# Mutating a minibinder against D-ribose pyranase

Target, D-ribose pyranase: MKKNTLLNAELSYIIASLGHTDEITICDAGLPIPDRSQRIDLALIQGIPTFIDTVKATLAEMQIEGVIVAQEFKTVSPQLHDELMTLVQIEEELRGKPITISYIPHEEFKSHSHQSKAIVRTGECTPYANVIFQSGVVF

Starting binder: GPETAEEVFRRRARAVLEALLDRLEREGPTDKGMDFALSTRAFLKKEPGFEEWAARIEALLERIADPEFLRSARARLADIGRRHVAEQARQD

Structure prediction before any mutation:
Amino acid sequence: MKKNTLLNAELSYIIASLGHTDEITICDAGLPIPDRSQRIDLALIQGIPTFIDTVKATLAEMQIEGVIVAQEFKTVSPQLHDELMTLVQIEEELRGKPITISYIPHEEFKSHSHQSKAIVRTGECTPYANVIFQSGVVF
Amino acid sequence: GPETAEEVFRRRARAVLEALLDRLEREGPTDKGMDFALSTRAFLKKEPGFEEWAARIEALLERIADPEFLRSARARLADIGRRHVAEQARQD
């Protein structure tokens, strides 16, 4: 019986295999994901799983040192953006070291996400609800 | 059995909240501490089971912060100061 909090086998495998500075993208239901990317499609129905629940589950297993979001996330969807940033602030406090937060135009965000070891698709329908997490060291 | 992701979040969040309240009580208001406290309170008001924590943050802020300082901190709620690399150009 699996003992950790994250039950998704693909995401668990990817997180366990991350090297320092490797990236994972967590995205809304509409973000374009190229065929060559490692797609982890969690979307069940519209709104499920939510972006925030997926972020919580990922951060339970993954230590981060950097966060990349689209500039449009903050301006178009400020409530969900602020929820994400509260979770990031909690991680920063627990880590005891700064977490770098970068804002880039959405078109650059899409291109950058192609470097991720996995792109995790949620059922989230809020516009621009996407984040790239950069892996930190745990030792 | 093992903790769910929600249980992990709640345990870790409570630990951070205790540290935040202790730091604010001990050191008094700073811009960064106030910004974090205000954004956290706003989030916790929507988070089930954290209503008492949101109230504790509110009560502490009202006790330790000058009203003008608190008003200014609410205006600065955007978290640019915590992002080292992205805001270099603004610091001129």
């Amino acid at each position: 019986m699996k003992k950790n909090t994250l039950l998704n086998a693909e995401l668990s495998y990817i997180i366990a295999s991350l090297g320092h500075t490797d990236e994972i993208t967590i995205c809304d239901a509409g973000l374009p994901i190229p065929d060559r990317s490692q797609r982890i499609d969690l979307a069940l129905i519209q709104g499920i799983p939510t972006f925030i629940d997926t972020v919580k589950a990922t951060l339970a297993e993954m230590q981060i040192e950097g966060v990349i979001v689209a500039q449009e996330f903050k301006t178009v969807s400020p409530q969900l953006h602020d929820e994400l940033m509260t979770l990031v602030q909690i991680e920063e406090e627990l880590r005891g070291k700064p977490i770098t937060i970068s804002y880039i135009p959405h078109e650059e965000f899409k291109s950058h996400s192609h470097q991720s070891k996995a792109i995790v698709r949620t059922g989230e329908c809020t516009p621009y609800a996407n984040v790239i997490f950069q892996s930190g060291v745990v030792f | 059995g093992p903790e769910t992701a929600e249980e992990v979040f709640r345990r870790r969040a409570r630990a951070v909240l205790e540290a935040l309240l202790d730091r604010l009580e001990r050191e008094g208001p700073t811009d960064k501490g106030m910004d974090f406290a205000l954004s956290t309170r706003a989030f916790l008001k929507k988070e089930p089971g954290f209503e008492e924590w949101a109230a504790r943050i509110e009560a502490l802020l009202e006790r330790i912060a000058d009203p003008e300082f608190l008003r200014s901190a609410r205006a600065r709620l955007a978290d640019i100061g915590r992002r080292h690399v992205a805001e270099q150009a603004r610091q001129d």

All structures and binding effects described here are computed predictions, not measurements.

## 1. A78->S

The binder mutation A78->S leaves predicted binding about the same, so the starting design remains the incumbent, the best design so far. Position 78 lies in helix 4, where neither alanine nor serine makes a lasting contact with the target. The added hydroxyl apparently has no partner across the interface.

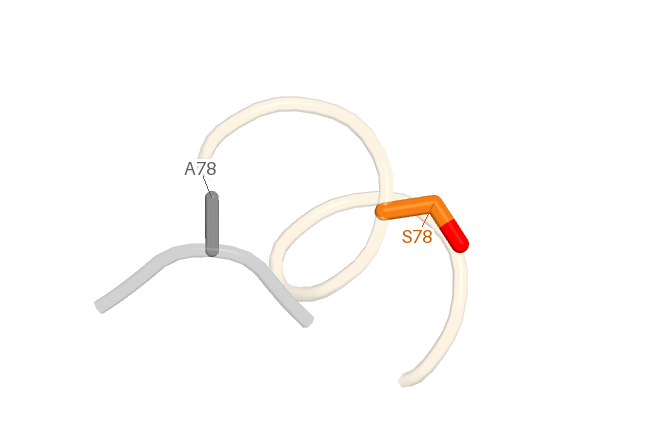
A78->S, with the old binder laid onto the new pose, the old side chain gray and the new one orange; target residues, blue in close-ups, are too distant to appear here. The close-ups each come from a single predicted structure, whose polar contacts are dashed; the text counts only contacts that most of the models share.

## 2. A5->E

A5->E gives a predicted loss and is discarded. The alanine, in helix 1, rests against target A57, whereas the glutamate mutant cannot be placed reliably on the target. A close fit between methyl groups probably leaves little room for a long, charged side chain, and nearby target D53 may also repel it.

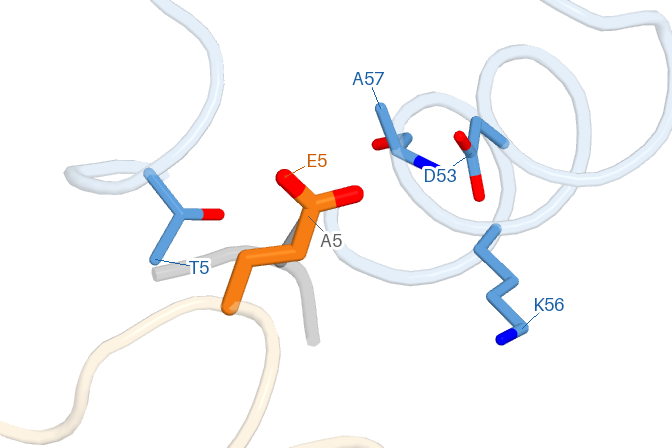
A5->E beside target T5, D53, K56 and A57.

## 3. T4->L/R12->M/R82->M

The result of T4->L/R12->M/R82->M is a predicted loss. In the incumbent, R12 of helix 1 hydrogen-bonds to the backbone of target L59, forms a salt bridge with target E91 and lies against target L94. Binder T4, in a loop, only grazes target T5, and binder R82 in helix 4 has no stable partner.

The mutant has no dependable binding pose. Methionine keeps a long, flexible chain but lacks arginine's charge and hydrogen-bond donors, making position 12 the likeliest cause, although the mutations are not separated.

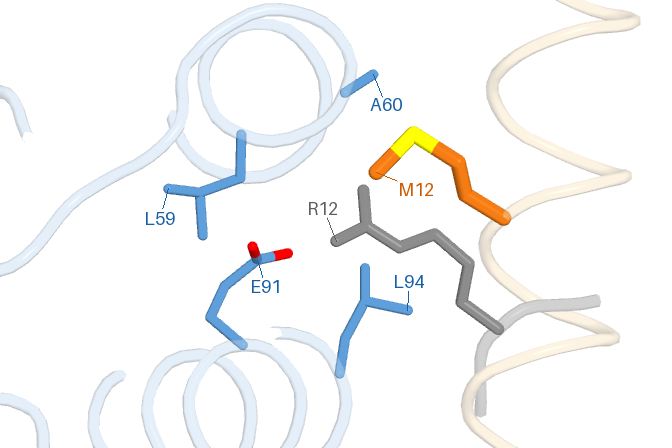
R12->M with target L59, A60, E91 and L94.

## 4. K46->A

With K46->A, predicted binding is essentially unchanged, and the incumbent stays. Alanine removes the salt bridge between this loop lysine and target E83 and offers no contact in return. The bridge seems dispensable, perhaps because charges at a protein surface are nearly as well satisfied by water as by each other.

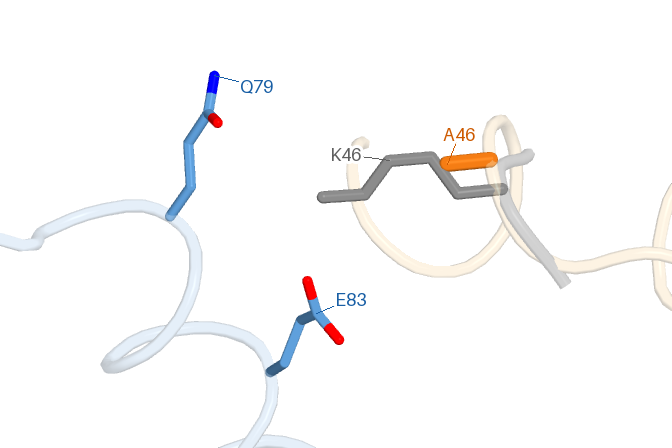
K46->A near target Q79 and E83.

## 5. F43->W

F43->W is neutral in the prediction and is not kept. The phenylalanine in helix 2 lies against target E83 and T86. Tryptophan retains only T86, and the salt bridge from binder E47 to target K56 also disappears. This site appears to tolerate a larger aromatic ring without benefiting from it.

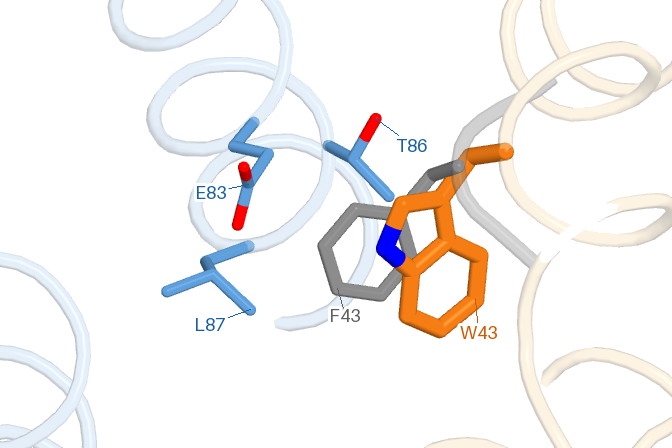
F43->W alongside target E83, T86 and L87.

## 6. R12->F/K46->S/R82->L

A predicted loss follows from R12->F/K46->S/R82->L, and the mutant's position on the target is uncertain. Phenylalanine cannot reproduce the polar bonds from binder R12 to target L59 and E91. Serine gives up the bridge to target E83, but that cost little in mutant 4, and binder R82 has no persistent contact to lose. Suspicion again falls on position 12.

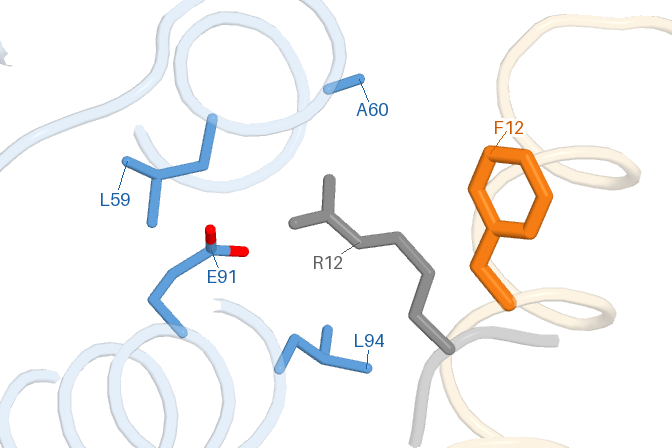
R12->F, laid onto the earlier design's pose, with target L59, A60, E91 and L94.

## 7. E6->I/E47->Q/V85->L

E6->I/E47->Q/V85->L comes out as a predicted loss. Binder E6 in helix 1 and E47 in a loop both form salt bridges with target K56, while binder V85 in helix 4 does not engage the target. The mutant yields no trustworthy pose. Replacing E6 should relieve its repulsion with target D53, but removing both of the lysine's acidic partners may cost more than that saves.

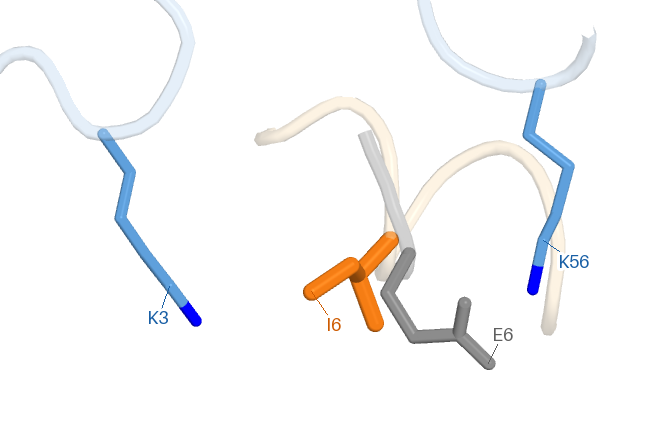
E6->I with target K3 and K56.

## 8. R12->V/R82->A/R83->F

For R12->V/R82->A/R83->F, the prediction is a loss, with no well-defined complex. Neither of the helix 4 arginines holds a target contact in the incumbent. The simplest reading is that valine, short and nonpolar, cannot replace the bonds from binder R12 to target L59 and E91. However, every position 12 mutant so far also changes binder R82, so the two effects remain entangled.

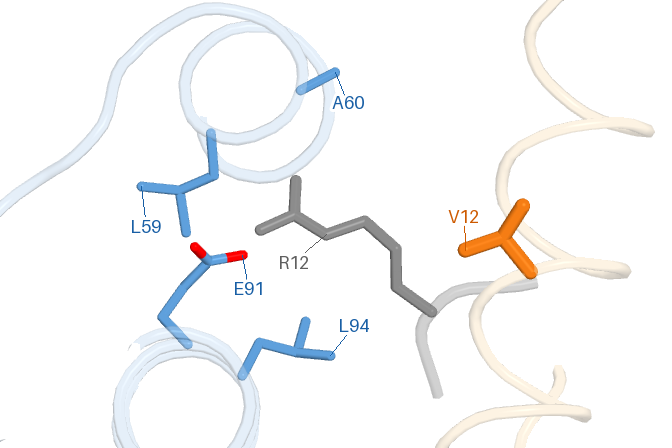
R12->V, laid onto the earlier design's pose, among target L59, A60, E91 and L94.

## 9. T4->Q/A13->L/V16->Y

T4->Q/A13->L/V16->Y produces a predicted loss, leaving the starting design in place. On binder helix 1, V16 sits against target E93 and L94 and A13 brushes target I90; binder T4 is only lightly in touch with target T5. The mutant cannot be positioned with confidence. Positions 13 and 16 are about a helical turn apart, so enlarging both may prop that face away from the target.

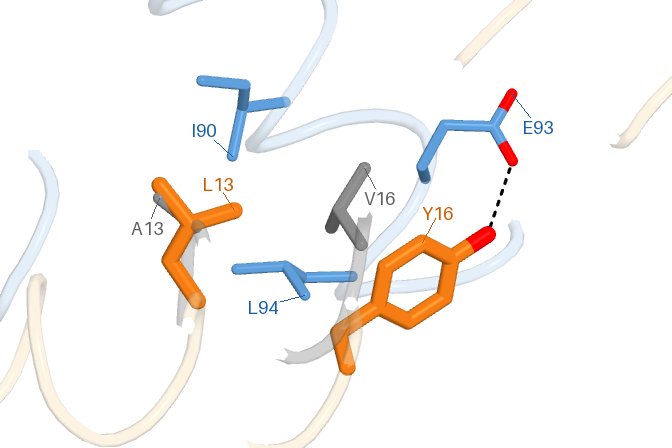
V16->Y and A13->L with target I90, E93 and L94.

## 10. S39->K/V85->A

S39->K/V85->A brings a predicted gain and becomes the incumbent. In helix 2, the new lysine only skims target T86 and Q89, as the serine did, and binder position 85 has no steady contact before or after. The contacts do not explain the gain. Lysine and alanine generally favor helices more than serine and valine do, which might help, but neither mutation can be credited alone.

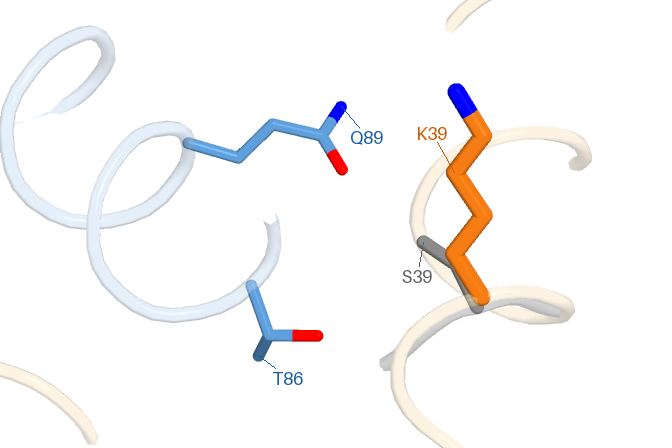
S39->K next to target T86 and Q89.

## 11. E18->D/K46->S/A65->P

Adding E18->D/K46->S/A65->P gives a large predicted gain, and all three mutations are carried forward. None of the new residues, D18 in helix 1 or S46 and P65 in loops, has a stable target partner. The outgoing K46 is by now only marginally in contact with target E83.

The interface changes elsewhere. Binder R12 recovers its hydrogen bond to the backbone of target L59, binder R23 forms a salt bridge with target E93, and binder F36 reaches target I90. The bridge from binder E47 to target K56 is lost. The mutations may act indirectly by adjusting how the helices sit, though which one matters is unresolved.

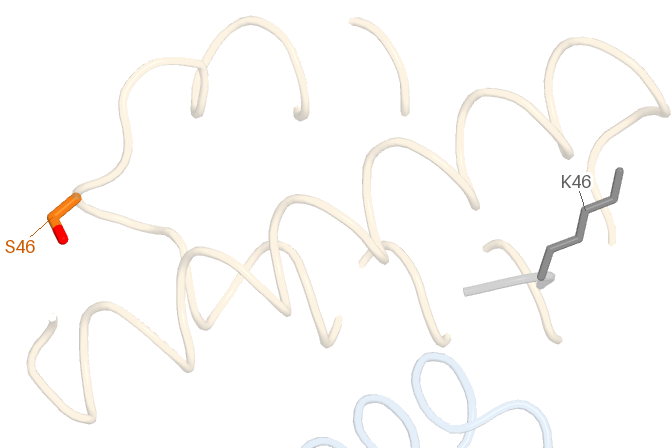
K46->S, with the old binder laid onto the new pose and no target residue near enough to draw.

## 12. R41->L

R41->L yields a predicted gain and joins the incumbent. Neither side chain at this helix 2 position engages the target consistently, yet binder V16 now meets target I90. The effect is presumably indirect: leucine may alter packing between the binder's helices and so bring helix 1 more snugly onto that nonpolar patch.

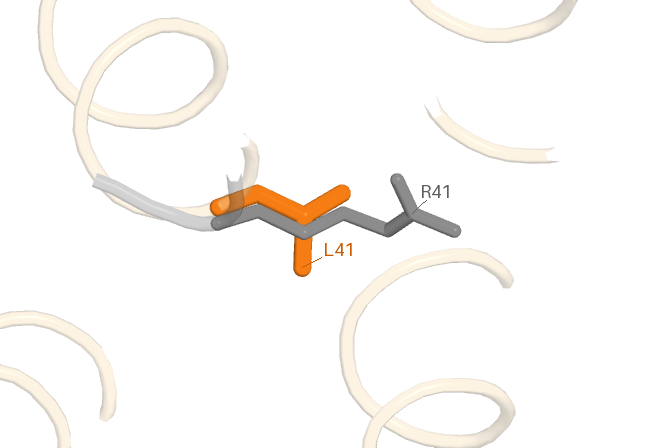
R41->L, with no target residue within drawing distance.

## 13. A5->T/E6->D

The pair A5->T/E6->D registers a predicted loss and is dropped. The new threonine keeps the contact with target A57, adds packing against target K56 and hydrogen-bonds to target T5. The aspartate keeps the salt bridge to target K56 and escapes the like charge of target D53.

These contacts look favorable and do not account for the result. A branched residue at binder position 5 or a shorter reach at position 6 could introduce strain.

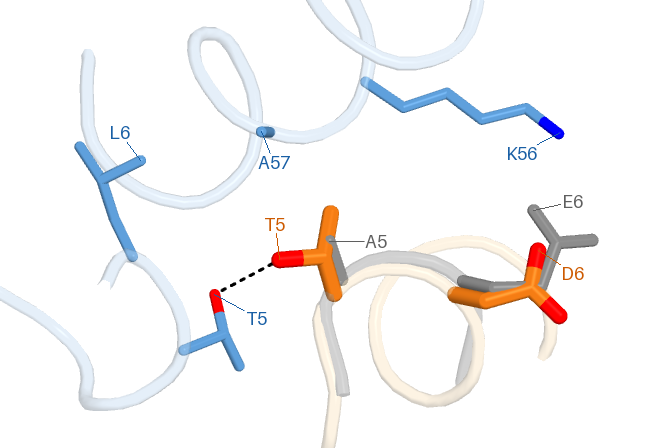
A5->T and E6->D with target T5, L6, K56 and A57.

## 14. V8->I

Predicted binding holds level with V8->I, so valine stays. Both side chains reach from helix 1 to target T5 and A60. Isoleucine preserves the branched, nonpolar character, and its extra carbon seems to fit without finding anything new to touch.

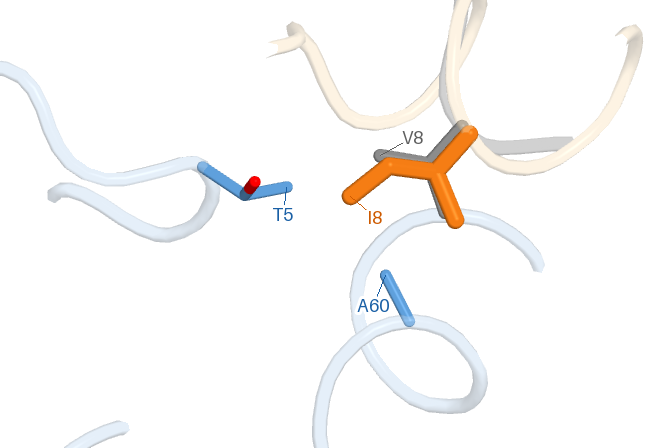
V8->I beside target T5 and A60.

## 15. R12->Y

R12->Y causes a large predicted loss. Tyrosine still leans on target L94, but the hydrogen bond to the target L59 backbone and the salt bridge to target E91 are gone. Along the same helix, binder V8 loses target A60 and binder V16 loses target I90, although binder A5 picks up target K56.

Here position 12 changes alone, which supports the reading of mutants 3, 6 and 8. Packing appears insufficient at this site, where arginine's polar bonds probably help seat the whole helix.

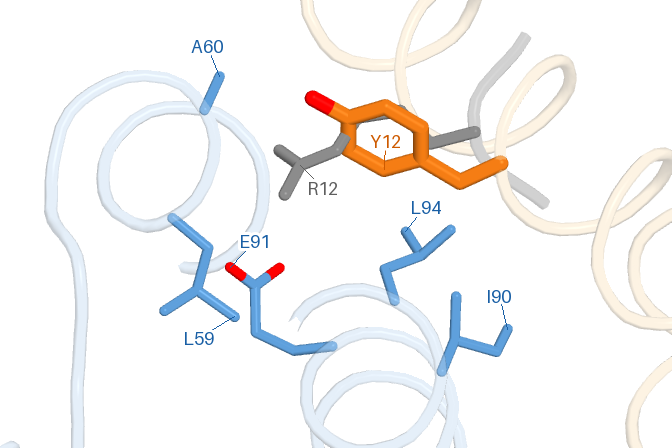
R12->Y among target L59, A60, I90, E91 and L94.

## 16. A13->E/F36->I/T40->S

With A13->E/F36->I/T40->S, the predicted loss is large, and no reliable pose emerges. In the incumbent, F36 of helix 2 spreads across target Q89, I90 and E93. Binder A13 and T40 both lightly touch target I90, with T40 also grazing target T86.

All three mutations thus border the same nonpolar residue. Losing the broad ring, trimming a methyl group and introducing a charge could each spoil its burial, but their shares are unknown.

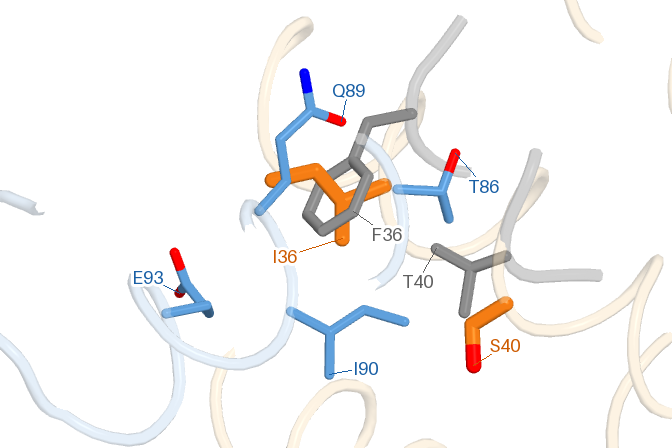
F36->I and T40->S with target T86, Q89, I90 and E93.

## 17. F9->H

F9->H leads to a predicted loss, and the incumbent stands. The phenylalanine in helix 1 nestles against target K56, L87 and I90. Histidine contacts target K56 and L59 and hydrogen-bonds to the K56 backbone, but leaves L87 and I90. Binder F43 also loses touch with target K56. The new hydrogen bond apparently does not repay the hydrophobic packing given up by a smaller, more polar ring.

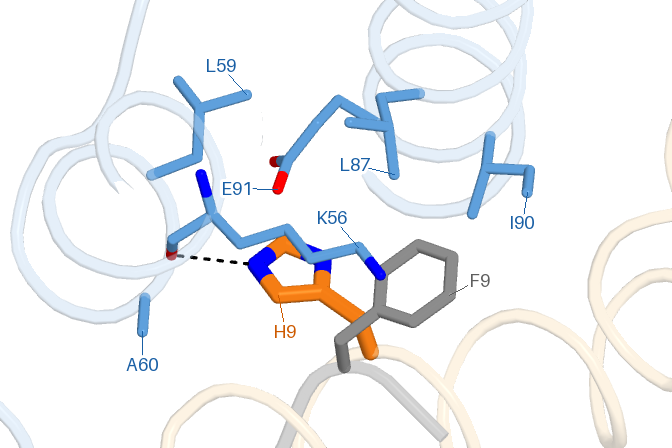
F9->H with target K56, L59, A60, L87, I90 and E91.

## 18. E6->Q/V16->P

E6->Q/V16->P results in a large predicted loss. Glutamine avoids the repulsion from target D53 but trades the salt bridge with target K56 for a hydrogen bond. Proline stays against target E93 and L94 while losing target I90. It also lacks a backbone amide hydrogen and may distort helix 1. Either mutation, or both, could be responsible.

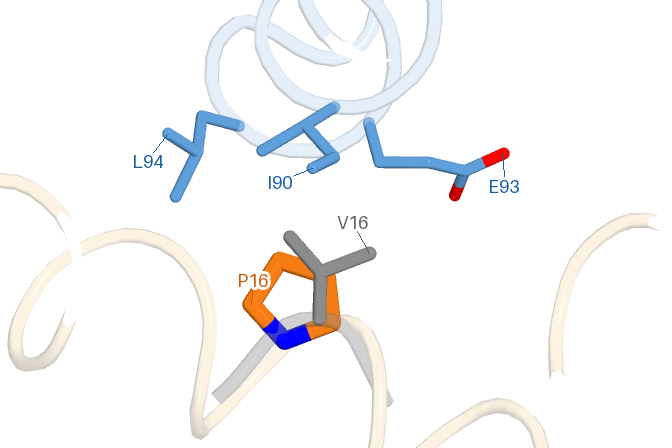
V16->P near target I90, E93 and L94.

## What the target wants from a binder

The best design overall is mutant 12, which carries E18->D/S39->K/R41->L/K46->S/A65->P/V85->A. It shows a large predicted gain over the start, and its interface is modelled with confidence.

Final binder: GPETAEEVFRRRARAVLDALLDRLEREGPTDKGMDFALKTLAFLKSEPGFEEWAARIEALLERIPDPEFLRSARARLADIGRRHAAEQARQD

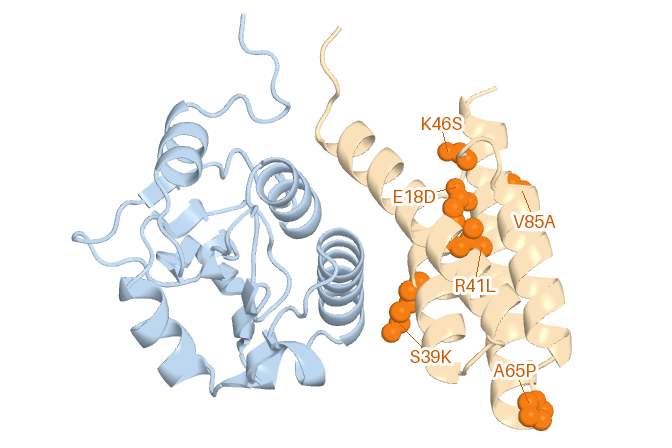
The final complex, with the target pale blue, the binder pale orange and side chains that differ from the start as orange spheres.

The predictions favor an interface carried by binder helices 1 and 2. The clearest preference is for arginine at position 12, bonding to target E91 and the L59 backbone. Position 9 favors nonpolar phenylalanine over histidine against target K56, L87 and I90. Position 8 accepts valine or isoleucine, while position 5 does best with a small alanine facing target A57.

Combined mutants suggest, less firmly, keeping binder E6 opposite target K56, and binder V16 and F36 around target I90. Binder position 43 accepts either phenylalanine or tryptophan against target T86. The best design also pairs binder R23 with target E93, whereas the loop salt bridges from binder K46 and E47 appear optional.

The predictions argue against replacing R12, putting glutamate at position 5 and, more tentatively, crowding positions 13 and 16 or placing proline within helix 1. They favor preserving the central contacts and varying the residues at the edge of the interface or outside it, where all the retained mutations lie.